The starting design is a 75-residue minibinder that lays its second and third helices against a largely helical patch of its target, a BPM/SPOP BACK domain-containing protein from the grass family, Poaceae.

The binder starts as: SEEEARRLIAQYSPRAEEILSFAKRIVRLIKVFEAVGGEGVEEIIDLATELIVEYSGHELTADQTKRAIRILMNN

The target sequence, possibly one domain of the full protein, is: MDQHEESAMAQHRLVAADRYALERLKLICEEELCNCIDTSSVATILALAEQHHCHELKAACLVFLSSPNNLDAAIESEGFEFLTKSCPGVIKDLLKSQVAPSILGKRKSGA

Co-folded model of the target and the binder:
Amino acid sequence: MDQHEESAMAQHRLVAADRYALERLKLICEEELCNCIDTSSVATILALAEQHHCHELKAACLVFLSSPNNLDAAIESEGFEFLTKSCPGVIKDLLKSQVAPSILGKRKSGA
Amino acid sequence: SEEEARRLIAQYSPRAEEILSFAKRIVRLIKVFEAVGGEGVEEIIDLATELIVEYSGHELTADQTKRAIRILMNN
């Protein structure tokens, strides 16, 4: 089973775990999805993390997307349109993530 | 055009290429969200303005930065 199929199965499992209030299974699925983050899956995983209130998984997605190469590739993914339509509030988090680790590595003189 | 935005930023900062590169990436995100029918584009432009002003070390004002964003969005 390739990585895309593994990611899709974990995503379906997360949705089911949340729907049936299986909190421990939900946390297990969050950890599995953190390991599945790549440029083809990250937009869908981020949308699910936002919709299902998976805060650690969301943070992991935003850190991944703070890299310009990762962001550029994720924008081209099939999941990115879904992310922007289903989770419009995430744009602010995405914009903020572009400032912190990859761009603000330099110390501000006024700090 | 991009050159127009570069000249605007260069009037106020010696880091014009670095600031332009950051601004272009931010504007690309704004354009994608706008294209999929995202609501609140003006609020997002305000946030982007704040982030770019901070990135510039406050060498650009909010008004100057919004002018650059508008120029880049028309590319």

Hydrophobic side chains from both binder helices cover the target's Ile91, Leu95 and Val99. Around them, the binder's Arg25 hydrogen-bonds to target Gln98, and its Arg28 forms salt bridges with target Asp72 and Glu76. All structures and binding effects here come from modeling, and none has been checked by experiment. Each round makes one substitution in the template, meaning the best design so far.

## Round 1: V32M

What happens when methionine replaces Val32, which rests against target Phe80 from the binder's second helix? Predicted binding is about the same, and valine stays. Met32 reaches target Ile75 as well as Phe80, but the extra reach brings no evident benefit.

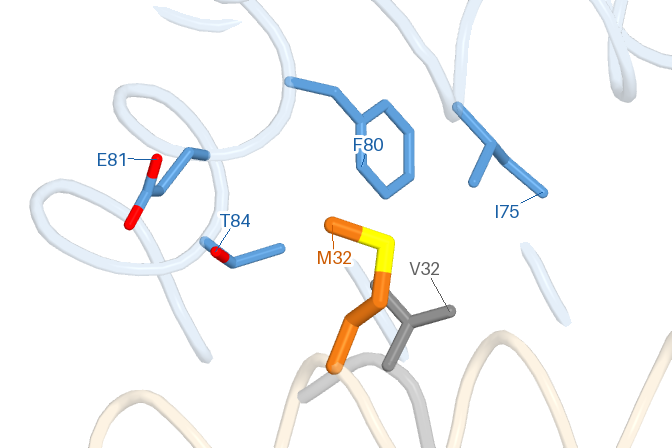
V32M, with the old side chain in gray, the new one in orange, and target Ile75, Phe80, Glu81 and Thr84 in blue. Dashes in these pictures mark polar contacts in a single prediction; the text follows the consensus of the predictions, so the two can differ.

## Round 2: I26H

On the same helix, Ile26 touches the target's Leu95 and Gln98, so how does histidine fare there? It comes out roughly level, leaving the template unchanged. His26 keeps both contacts and hydrogen-bonds to the backbone of Leu95, while binder Leu29 picks up target Ile91 and Leu94. The new bond may only repay the cost of partly burying a polar ring.

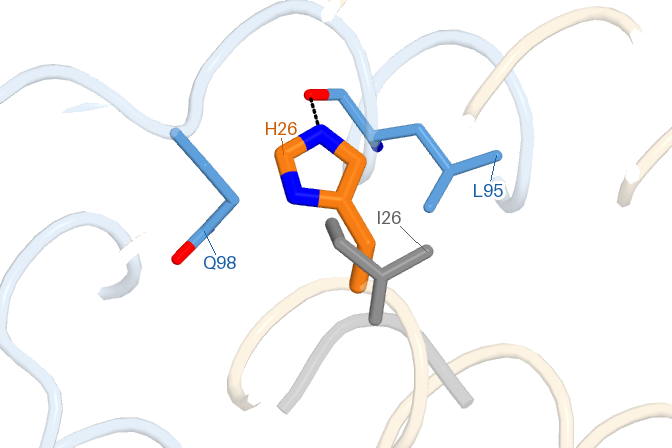
I26H beside the target's Leu95 and Gln98.

## Round 3: F33D

Does it matter if Phe33, a second-helix residue lying against target Ile91, becomes aspartate? The prediction hardly moves, and phenylalanine stays. Asp33 still touches Ile91, and binder Leu29 adds target Leu94. A charge beside a hydrophobic surface is usually costly, and the contacts do not explain this tolerance.

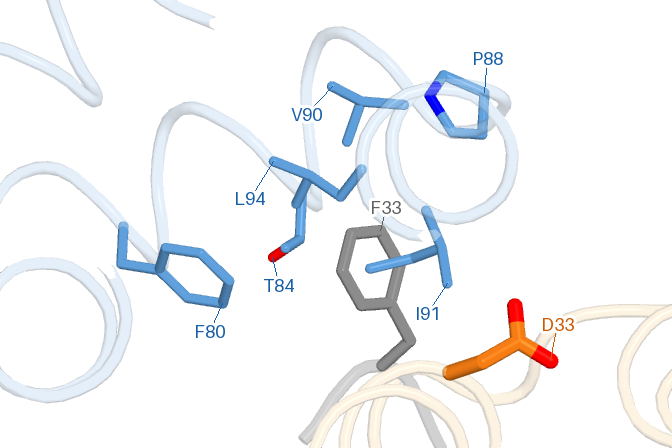
F33D among target Phe80, Thr84, Pro88, Val90, Ile91 and Leu94.

## Round 4: F22Y

What does adding a hydroxyl do to Phe22, which meets target Val99 from the second helix? The variant is a comparable predicted binder and is not carried forward. Tyr22 touches target Gln98 and Val99, and binder Leu29 again reaches target Leu94. The two aromatic rings appear interchangeable here.

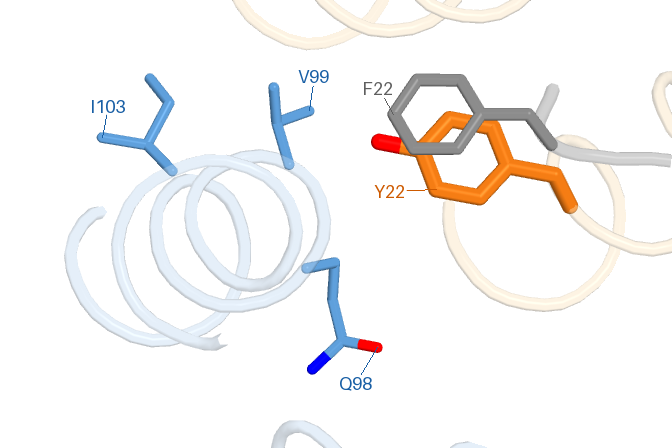
F22Y with target Gln98, Val99 and Ile103.

## Round 5: L29W

The second helix sets Leu29 among the target's Leu71, Leu95 and Gln98, so what if it becomes tryptophan? This is a poorer predicted binder, and leucine stays. The modeled complex has no reliable arrangement from which to read new contacts. Plausibly, the double ring is too bulky for a space that suits leucine.

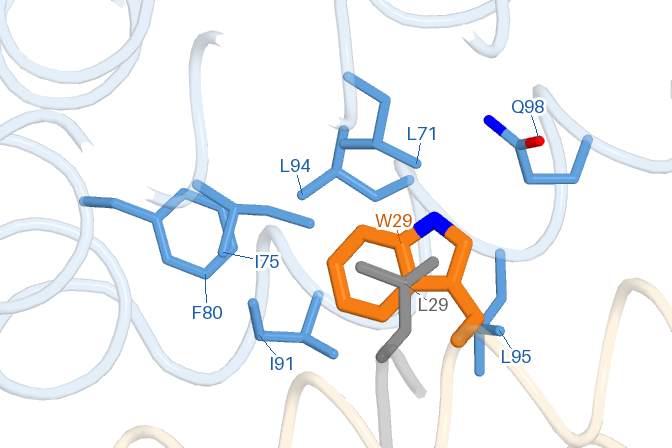
L29W amid target Leu71, Ile75, Phe80, Ile91, Leu94, Leu95 and Gln98.

## Round 6: E54N

How does the design respond when asparagine replaces Glu54, the third helix's salt-bridge partner for target Lys108? Predicted binding holds about steady, as does the template. Asn54 has no lasting contact with the target, which suggests that the bridge contributes little.

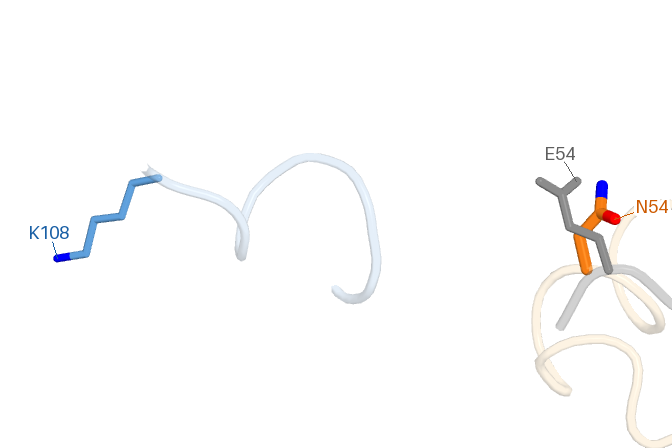
E54N and the target's Lys108.

## Round 7: E43D

Glu43, also on the third helix, pairs with target Lys92, so what comes of shortening it to aspartate? There is little predicted difference, and glutamate remains. Asp43 loses the salt bridge, probably for lack of reach, while binder Leu29 gains target Leu94. This charge pair also seems dispensable.

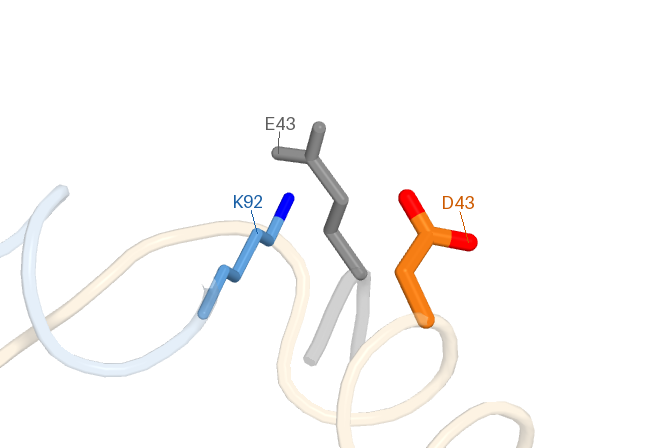
E43D and the target's Lys92.

## Round 8: R25Y

What if tyrosine replaces Arg25, the second-helix residue that leans on target Pro68 and hydrogen-bonds to Gln98? The result is a poorer predicted binder, so arginine stays. The variant's placement on the target is too uncertain to describe. A rigid ring may be unable to reproduce arginine's flexible reach toward Gln98.

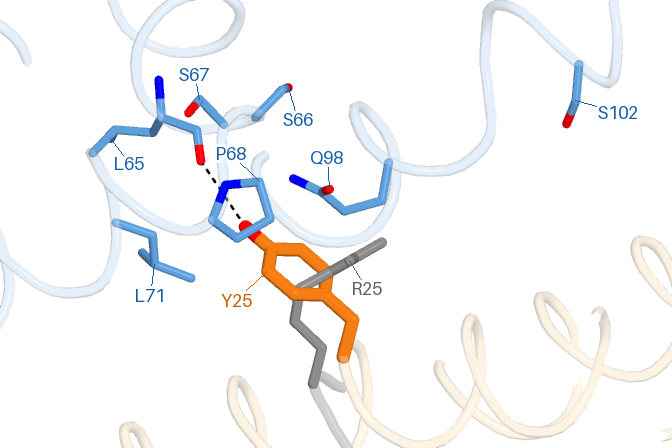
R25Y with target residues including Pro68, Leu71 and Gln98.

## Round 9: I26M

Back at binder Ile26, next to target Leu95 and Gln98, how does methionine compare? It gives a better predicted binder, which becomes the template. Met26 touches the same pair, and binder Leu29 gains target Ile91 and Leu94. Histidine brings those Leu29 contacts too without improving the prediction, so they cannot be the whole explanation. A flexible, nonpolar chain may simply fit this spot more comfortably.

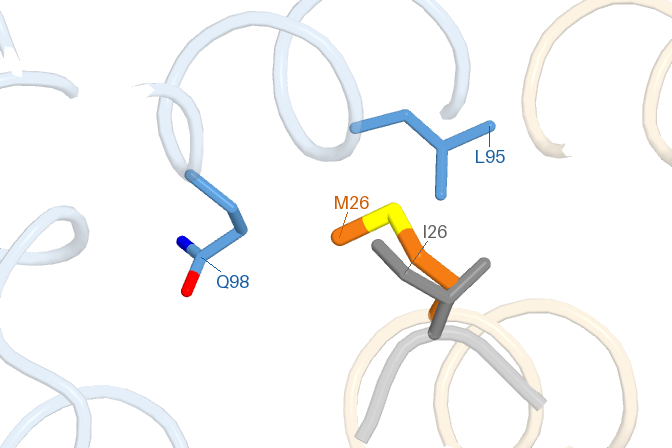
I26M beside the target's Leu95 and Gln98.

## Round 10: E59D

Does anything change when Glu59, in a binder loop with no stable target contact, shortens to aspartate? The variant is on a par with the new template as a predicted binder and is set aside. Asp59 finds no regular partner either, so length probably matters little here.

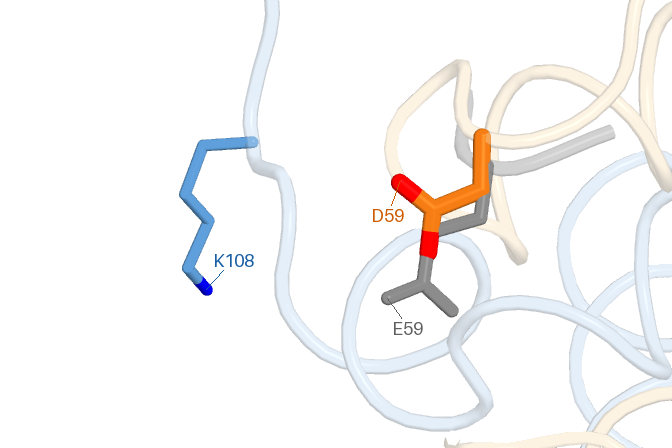
E59D, shown with target Lys108.

## Round 11: R25Q

Can glutamine stand in for binder Arg25, which touches target Pro68 and hydrogen-bonds to Gln98? The substitution makes a poorer predicted binder, and the template keeps arginine. Gln25 lies against target Pro68 and Leu71 but lacks the bond to Gln98. Together with the tyrosine result, this suggests that the position needs arginine's length and hydrogen-bonding tip, and perhaps its charge.

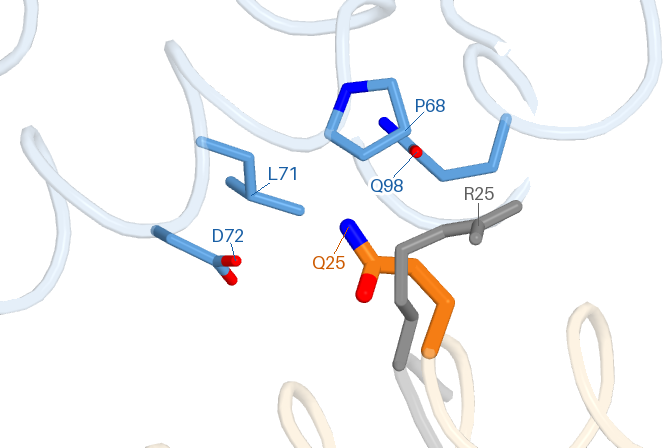
R25Q with target Pro68, Leu71, Asp72 and Gln98.

## Round 12: E59R

What about reversing the charge of Glu59, the binder loop residue without a steady target partner? Predicted binding is essentially unchanged, so glutamate stays. Arg59 also makes no persistent contact, consistent with a position outside the interface.

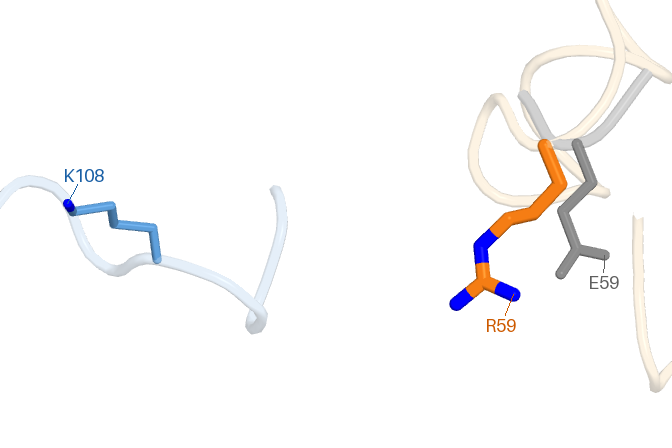
E59R, shown with target Lys108.

## Round 13: F22V

In the current template, Phe22 contacts target Gln98 and Val99, so what follows from trading its ring for valine? A better predicted binder emerges and takes over as the template. Val22 only grazes those two residues, but contacts shift elsewhere. Binder Arg25 gains target Leu71, binder Tyr55 gains target Val99, and binder Leu29 exchanges target Ile91 for Phe80, while binder Leu47 loses target Lys96. Removing the ring, which tyrosine preserves, may let the helices settle more favorably.

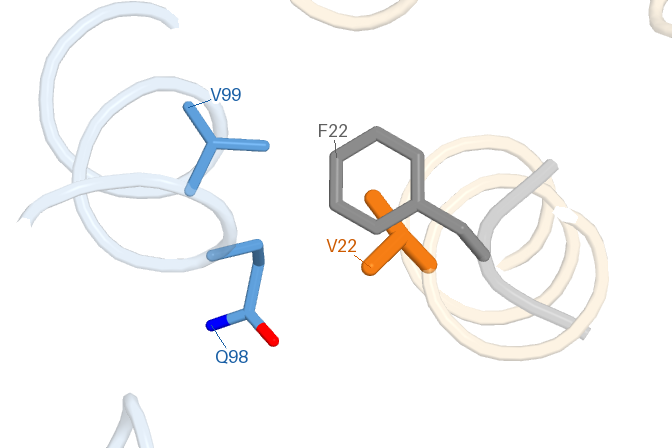
F22V with the target's Gln98 and Val99.

## Round 14: V32Y

How does tyrosine do in place of binder Val32, still resting on target Phe80? The two are similar predicted binders, and valine is retained. Tyr32 spreads over target Phe80, Glu81 and Thr84 and hydrogen-bonds to the Glu81 backbone. As with methionine, added contact brings no clear gain, so covering Phe80 may be enough.

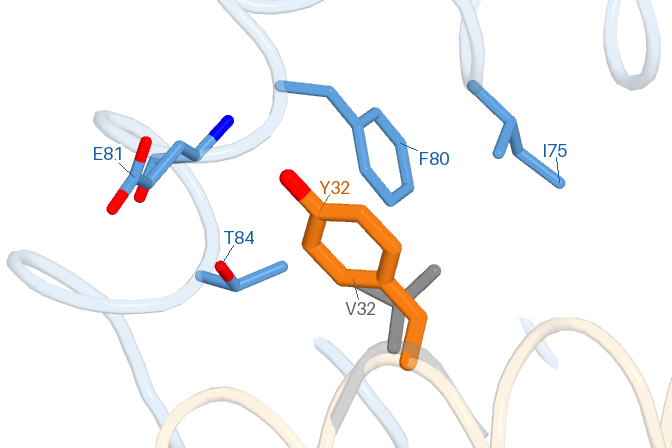
V32Y with target Ile75, Phe80, Glu81 and Thr84.

## Round 15: I44N

What happens when polar asparagine replaces Ile44, which meets target Ile91 and Lys92 from the third helix? This variant is a better predicted binder and becomes the template. Asn44 stays against Ile91 and hydrogen-bonds to Lys92. Binder Ile30 now reaches target Ile91, and binder Phe33 adds target Phe80 and Thr84. Meanwhile, binder Arg28 loses close packing with target Asp72, though their salt bridge remains, and binder Leu29 leaves target Phe80. The gain may reflect both the new bond and this repacking.

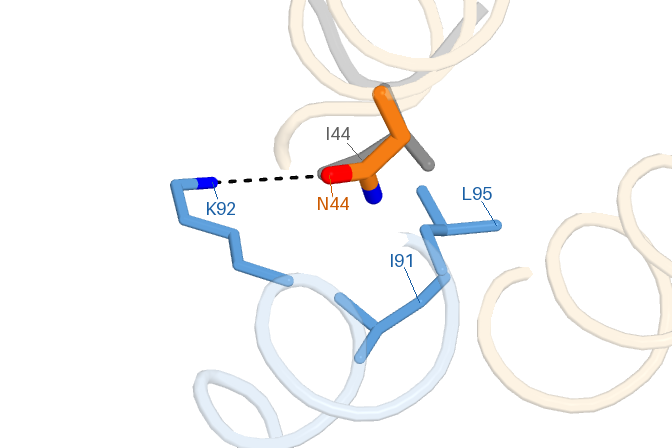
I44N with target Ile91, Lys92 and Leu95.

## Round 16: L47Y

One turn along the third helix, Leu47 lies against target Lys92 and Leu95, so what does tyrosine do there? It makes no appreciable difference to predicted binding, and leucine stays. Tyr47 keeps both partners, while binder Ile30 loses target Ile91. The site seems to accept a ring without rewarding it.

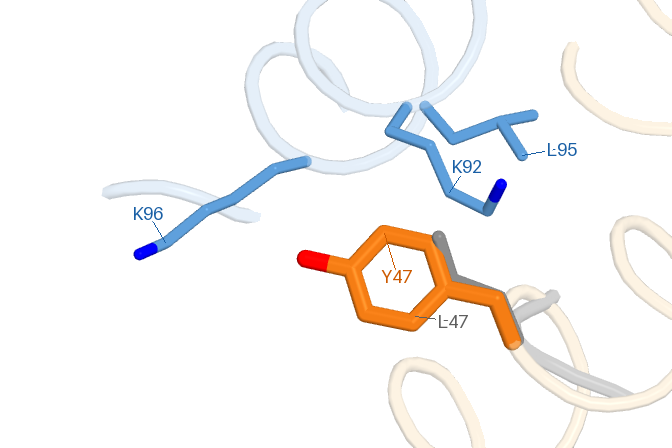
L47Y with target Lys92, Leu95 and Lys96.

## What the target wants

The best design combines F22V/I26M/I44N and is a far better predicted binder than the start, with a confidently modeled interface.

Its sequence is: SEEEARRLIAQYSPRAEEILSVAKRMVRLIKVFEAVGGEGVEENIDLATELIVEYSGHELTADQTKRAIRILMNN

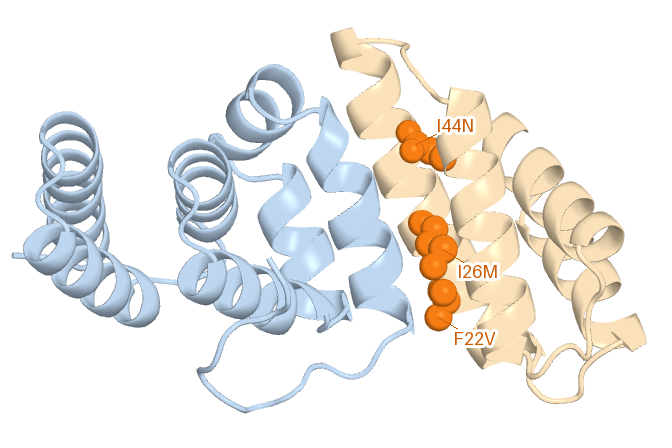
The final complex, with the target in pale blue, the binder in pale orange, and the F22V/I26M/I44N side chains as orange spheres.

The predictions favor a hydrophobic face over the target's Ile91, Leu94, Leu95 and Val99, supplied by binder Met26, Leu29, Ile30, Phe33, Leu47, Leu51 and Tyr55. Binder Val32 and Val36 extend it toward target Phe80, Thr84 and Lys85. Among the side chains tried, flexible methionine is preferred at binder position 26, leucine at 29, and small valine over an aromatic ring at 22. Positions 30, 36, 51 and 55 are never varied, and the tolerance for aspartate at 33 is seen only in the starting design.

Around that face, the predictions favor well-placed polar groups: binder Arg25 reaching target Gln98, and binder Asn44 bonding to target Lys92. Binder Arg28 keeps its salt bridges to target Asp72 and Glu76, although no round tests their worth. The salt bridges from binder positions 43 and 54, the charge at 59, and extra bulk at 32 or 47 appear to matter little. The changes to avoid, by these predictions, are putting a large ring at binder position 29 and giving up the arginine at 25.